# Mutational analysis of a minibinder against a dihydrodipicolinate synthase family protein

The target is a dihydrodipicolinate synthase family protein from Enterobacterales.

Target sequence: MNQTMKFSGAVCPSVIPLDDSGQIDLTGLEKHMARLSDSGINGILLSGTIGEFATMSVRERAMLILEARKMSDLPLIAHISSTVEEDMLYLADAAYDSGYDAVMVLPQYYYAQTSRQLLSYFRSLDRKLAGDWFIYNFPARTGCDVDAHLVRMLAESCPRFIGLCCKNR

Starting binder: RDRKSIEKLIEILRELMREDDDDDDEDDEDVEEVLKMLEEHRDAVVIIIIYPDYFNVIIIDDDDEAYVVVFKERRRR

Predicted starting complex, target first:
């Protein structure tokens, strides 16, 4: 009673199934999300690696966001990462306008970045995003590593920053 | 053996506790529980969700089993 919680328990990533032609298999996704929704979890991350999203257009990713919203009443998180900020903001707005509870963002990764540069980048993004967001810390793919100090600084200075996702390895 | 990822995650957890933990080690049991789970689930996905008064650590193993550790709600002072 003393907490405001969007994600009140386990959040589980969902795979994004593809059909034989490499297109998103919406029927398969719907079945998978229904299974997750019936499993007792409290949120779904529309998951995908950078490699999976790299083969999808912004329009396909936006369609995925809109269609997946219809498949579950659970809190949802969408990946919005792109090397083009305009595309990220477009996907974020698609998610927030559809009622997603948060979006997931990778660190910018084309150049080596210091913690100070990442802090500046994320603070700018926080001002531009209309809703809550998570960092996906994936140094094996990004070449950037979000350290503990950066997490603390973001938690103190970014009102919409609500967490991070990473791999244990 | 690679322990860098576990050490980094523990550092993040400790930084998140600093503003909530002025003088106690009451969260050491929760950190040890997370450490144990990370050692048991080396390829897990870890999600940390930060709330105003507490935070959750969610560990999802290769079989999509989820384990949740809640780092204590703050008591009203």
């Amino acid at each position: 009673m003393n907490q405001t919680m969007k994600f009140s328990g386990a959040v589980c990533p969902s795979v994004i199934p593809l059909d034989d032609s490499g297109q998103i298999d919406l029927t398969g996704l719907e079945k998978h999300m229904a299974r997750l929704s019936d499993s007792g979890i409290n949120g779904i991350l529309l998951s995908g690696t950078i490699g999976e999203f790299a083969t999808m257009s912004v329009r396909e990713r936006a369609m995925l966001i809109l269609e997946a919203r219809k498949m579950s009443d659970l809190p949802l998180i969408a990946h919005i990462s792109s090397t083009v900020e305009e595309d990220m903001l477009y996907l974020a707005d698609a998610a927030y306008d559809s009622g997603y509870d948060a979006v997931m963002v990778l660190p910018q990764y084309y150049y080596a970045q210091t913690s100070r540069q990442l802090l500046s980048y994320f603070r700018s993004l926080d001002r531009k995003l209309a809703g809550d967001w998570f960092i996906y810390n994936f140094p094996a793919r990004t070449g950037c590593d979000v350290d503990a100090h950066l997490v603390r600084m973001l938690a103190e200075s970014c009102p919409r920053f609500i967490g991070l996702c990473c791999k244990n390895r | 053996r690679d322990r860098k990822s576990i050490e980094k995650l523990i550092e993040i957890l400790r930084e998140l506790m600093r503003e909530d933990d002025d003088d106690d080690d009451e969260d050491d049991e929760d950190v040890e529980e997370v450490l144990k789970m990370l050692e048991e689930h080396r390829d897990a996905v870890v999600i940390i969700i930060i709330y105003p008064d507490y935070f959750n650590v969610i560990i999802i193993d290769d079989d999509d089993e989820a384990y949740v550790v809640v780092f204590k709600e703050r008591r009203r002072r």

All structures and outcomes below are computed predictions, not laboratory measurements.

## 1. V46N+D64G

V46N+D64G is predicted to cause a large loss in affinity. In the starting design, the first incumbent, binder Val46 pairs its first-strand backbone with target Cys166, while binder Asp64 only grazes target Cys12. The variant has no reliable pose. Asparagine may support the strand less well than valine, although neither mutation is isolated.

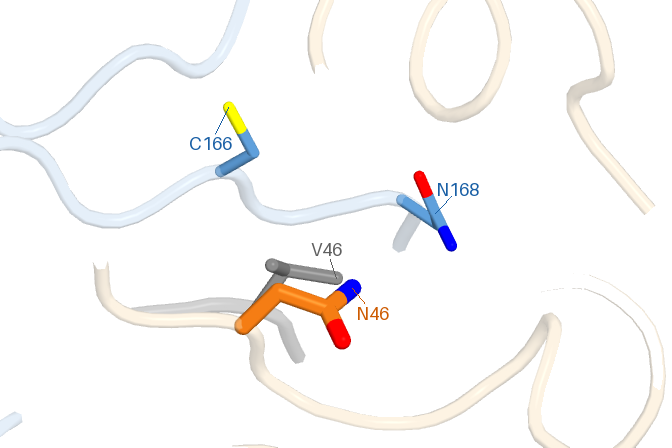
V46N beside target Cys166 and Asn168, with the old side chain gray, the new one orange and target residues blue. Here and below, any dashes link polar atoms that lie close in one sampled model; the discussion ignores those that don't recur across predictions.

## 2. S5M+A44G

For S5M+A44G, the predicted strength of binding persists, and the incumbent stays. In the binder's first helix, Ser5 lies against target Arg169, whereas Met5 reaches target Pro139 and Asn168. Binder loop residue 44 loses its backbone hydrogen bond to Asn168, as do binder Leu38 and His41, while binder Asp2 gains a hydrogen bond there. These contacts appear exchangeable.

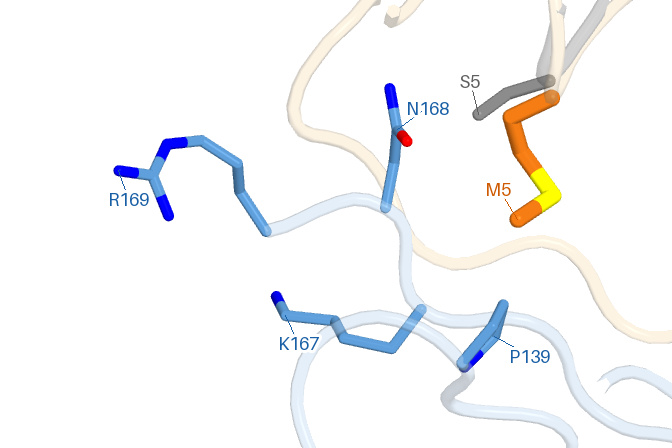
S5M with target Pro139, Lys167, Asn168 and Arg169.

## 3. E15I

E15I shifts predicted binding downward. Binder Glu15, in the first helix, rests on target Ala148 and forms a salt bridge with target Arg152. Isoleucine cannot pair with that charge, which may explain why no dependable pose emerges.

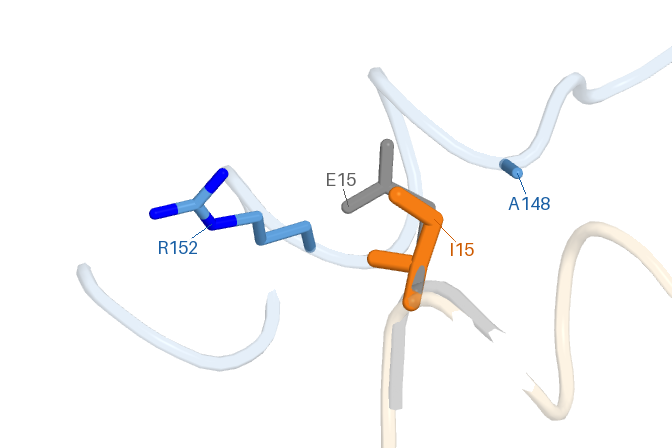
E15I with target Ala148 and Arg152.

## 4. I6V

The computed verdict on I6V is essentially unchanged binding, and it is not retained. Both side chains at this first-helix position only brush target Asn168, so the missing carbon probably has little to contribute.

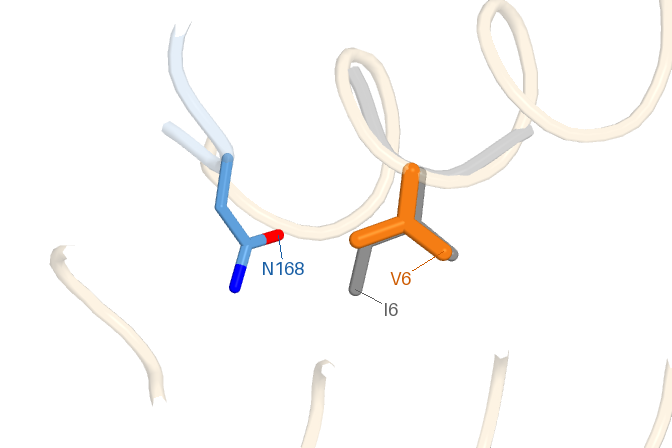
I6V with target Asn168.

## 5. I48A

I48A behaves in the model as a severely compromised binder. Ile48, in the binder's first strand, both pairs with the backbone of target Leu164 and packs against that residue. Alanine offers less hydrophobic surface and favors strands less, either of which could account for the unresolved pose.

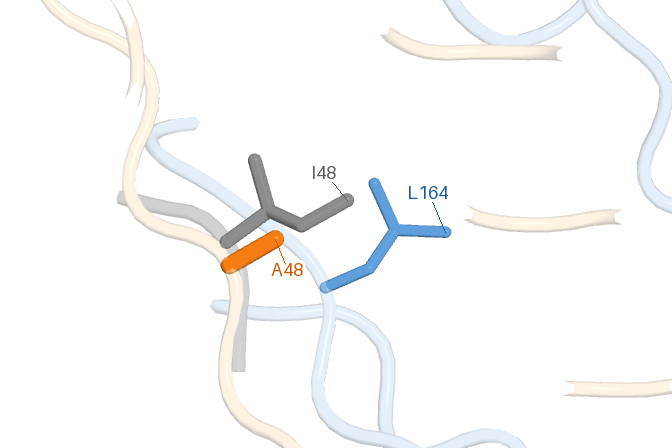
I48A with target Leu164.

## 6. D2S+E19R+L38E

If tested, D2S+E19R+L38E is expected to fall far behind the incumbent. Of the binder's loop residues, Asp2 scarcely meets target Arg169 and Glu19 has no persistent partner. Its second-helix Leu38 contacts target Asn168, including through a backbone hydrogen bond. The variant cannot be placed confidently. A charge replacing leucine might disturb helix packing, but the three effects are inseparable.

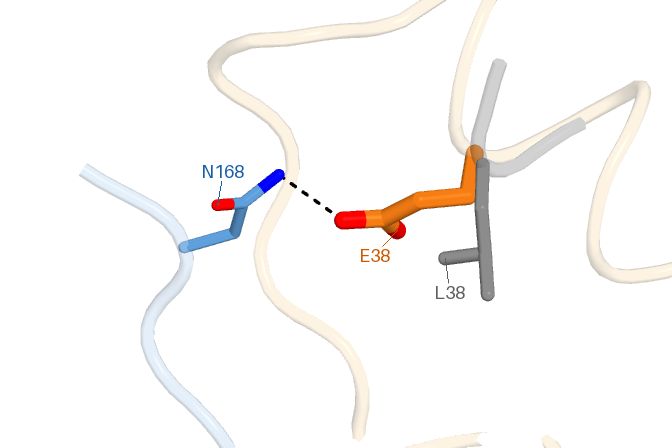
L38E with target Asn168.

## 7. E19M

E19M probably makes no real difference to predicted affinity and is set aside. Neither glutamate nor methionine at this binder loop position engages the target consistently.

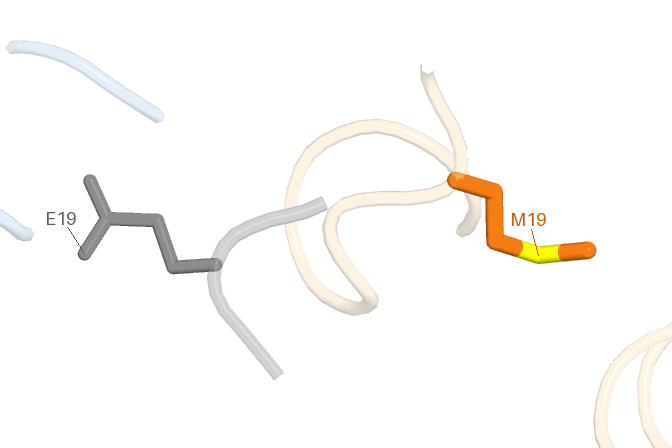
E19M, with the old binder laid onto the new pose and no target residue near enough to draw.

## 8. R42P

For R42P, the predicted strength of binding grows, making it the incumbent. Binder Arg42, in the loop before the first strand, only skims target Asn168 and Arg169. Pro42 packs against Arg169 and forms a backbone hydrogen bond with it. Binder Val45 and Arg75 gain packing on target Lys167 and Arg152, respectively, while binder Ser5 and Lys8 lose some. Proline may stiffen the loop, and it removes a positive charge near Arg169.

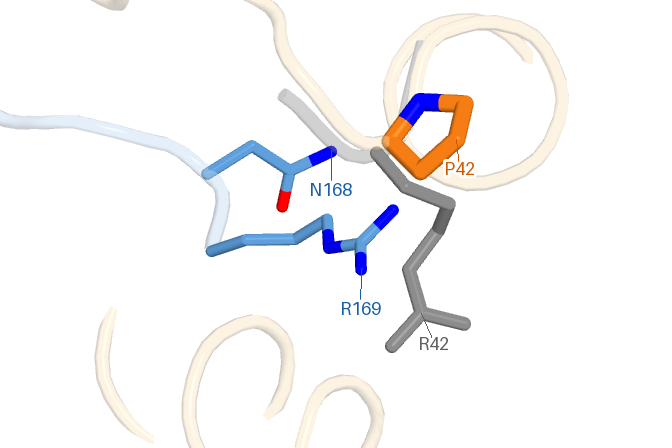
R42P with target Asn168 and Arg169.

## 9. E15H

E15H moves predicted binding sharply downward. Binder His15 still touches target Ala148, but a backbone hydrogen bond to target Arg152 replaces the salt bridge and packing there. Binder Arg75 also leaves Arg152. Together with E15I, this suggests that the negative charge matters.

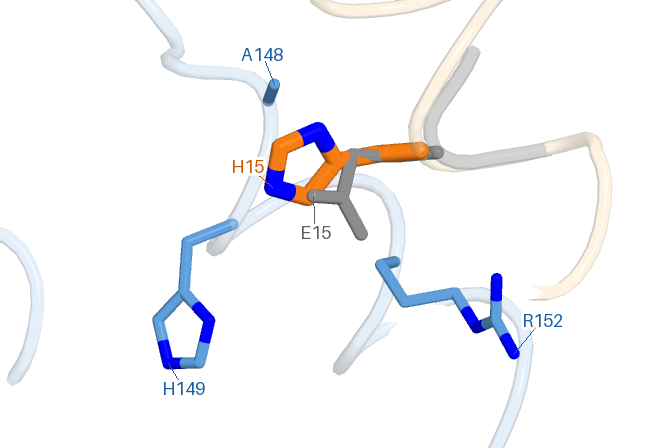
E15H with target Ala148, His149 and Arg152.

## 10. V46F

The computed verdict on V46F is reduced binding. Binder Phe46 keeps the strand pairing with target Cys166 and adds packing against it. However, target Arg169 loses its backbone bond to binder Pro42, which bonds to target Asn168 instead, and its packing with binder Asp2. The bulky ring may displace these neighbors.

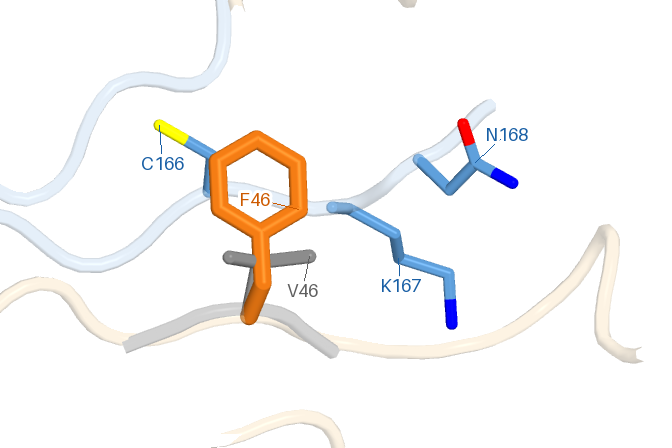
V46F with target Cys166, Lys167 and Asn168.

## 11. D43P+R75I

D43P+R75I is modelled as a greatly weakened binder. In the incumbent's loops, Asp43 forms a salt bridge with target Arg169, and Arg75 lies against target Arg152 despite their like charges. No trustworthy pose remains. Consecutive prolines might distort the approach to the strand, but R75I could equally be responsible.

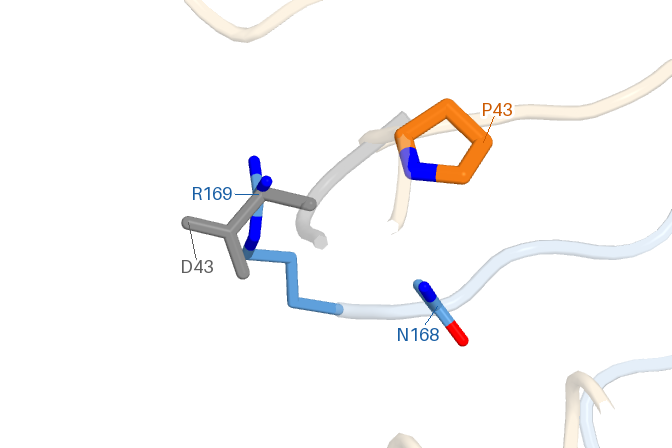
D43P with target Asn168 and Arg169.

## 12. V46G+I48V

V46G+I48V is expected to trail the incumbent by a wide margin. These binder positions pair with target Cys166 and Leu164, respectively, and the variant has no settled pose. Glycine loosens strands, and valine offers Leu164 less surface than isoleucine, so both may contribute.

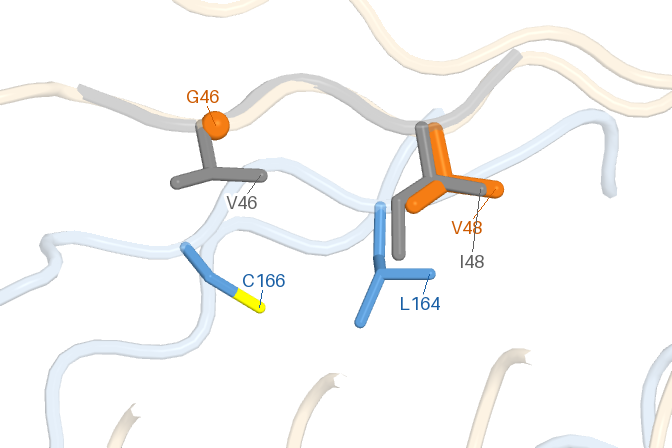
I48V and V46G with target Leu164 and Cys166.

## 13. H41N

H41N probably leaves predicted affinity where it is, so the incumbent stands. Binder loop residue His41 makes a backbone hydrogen bond to target Asn168, whereas Asn41 has no lasting contact. Binder Asp2 and Pro42 also lose bonds to target Arg169, suggesting that Pro42's benefit does not depend on its hydrogen bond.

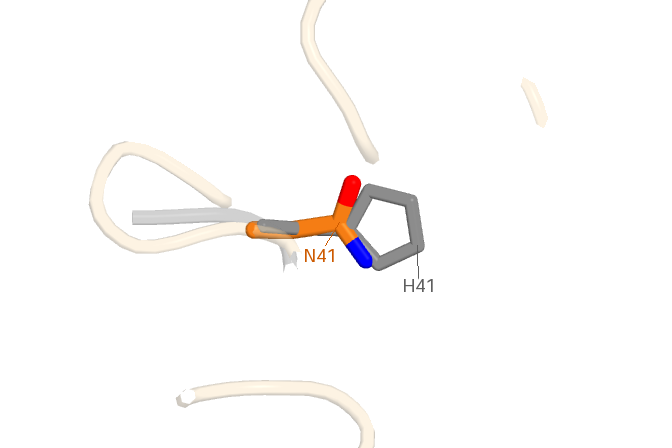
H41N, with no target residue near enough to draw.

## 14. D43E+I47W+I58V

For D43E+I47W+I58V, the predicted strength of binding grows, and the variant becomes the incumbent. In the binder's first strand, Ile47 contacts target Val11 and Cys165; Trp47 keeps both and adds target Ile77, Met104 and Phe134. Binder Glu43 lacks the former salt bridge to target Arg169, and second-strand Val58 gives up packing on target Ala10 and Val11. Binder Leu16, Ile60 and Ala66 gain target Val151, Ala10 and Gly9, respectively. Tryptophan filling a broad hydrophobic patch is a plausible cause, although no variant isolates it.

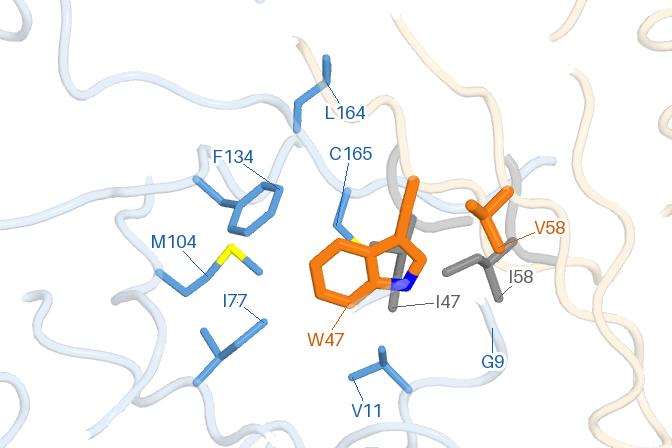
I47W and I58V with target Gly9, Val11, Ile77, Met104, Phe134, Leu164 and Cys165.

## 15. K8N+V45T

K8N+V45T shifts predicted binding upward and is retained. In the binder's first helix, Lys8 forms a salt bridge with target Asp145; Asn8 instead hydrogen-bonds to Asp145 and the backbone of target Val146. In the first strand, Val45 by now only grazes target Lys167, whereas Thr45 packs against it and forms a hydrogen bond. Binder Leu38 loses contact with target Asn168. Threonine adds a hydroxyl while keeping valine's strand-favoring branched shape, but either mutation may supply the gain.

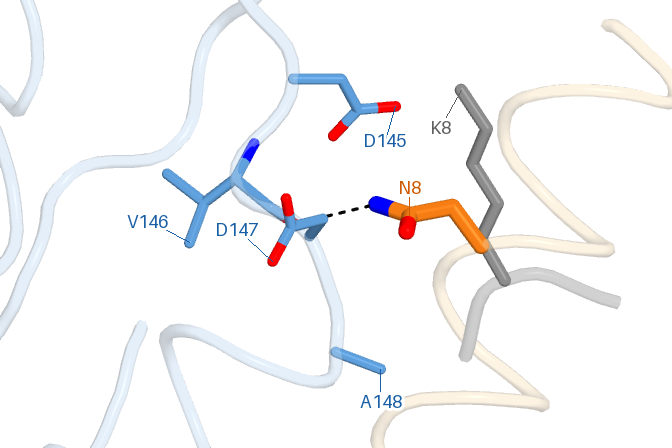
K8N with target Asp145, Val146, Asp147 and Ala148.

## The resulting design and what the target favors

The best design carries K8N+R42P+D43E+V45T+I47W+I58V. It has a confidently modelled interface and is predicted to bind far better than the start.

Final binder: RDRKSIENLIEILRELMREDDDDDDEDDEDVEEVLKMLEEHPEATVWIIIYPDYFNVVIIDDDDEAYVVVFKERRRR

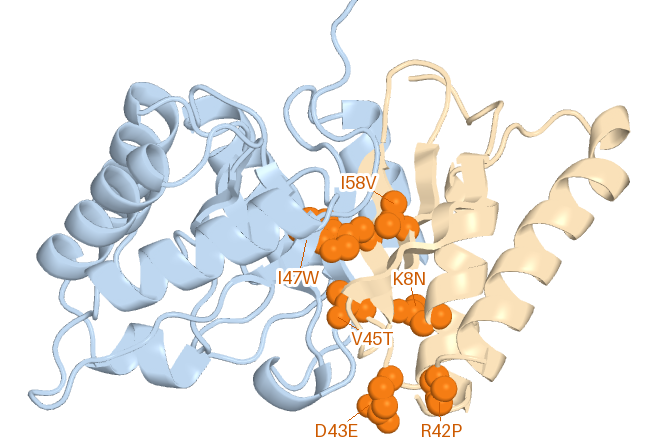
The final complex, with the target pale blue, the binder pale orange and side chains differing from the start as orange spheres.

The predictions favor a binder strand whose positions 46, 48 and 50 pair with target Cys166, Leu164 and Ile162. Valine is preferred at 46 and isoleucine at 48 among the residues tried. Between them, Trp47 and Ile49 cover the hydrophobic surface around target Phe134. The binder's first helix supplies nonpolar Leu9, Ile12 and Leu16 against target Cys166, Ala148 and Val151, with acidic Glu15 facing target Arg152.

At the margins, the models favor proline at binder position 42 and, as a pair, the hydrogen-bonding Asn8 and Thr45. Binder Glu43 forms a salt bridge with target Arg169 in the final complex, although contacts there vary readily. Binder positions 6, 19 and 41 tolerate their single mutations. The predictions argue against removing the charge at 15, shrinking 48, or giving up valine at 46, even for a residue that adds packing.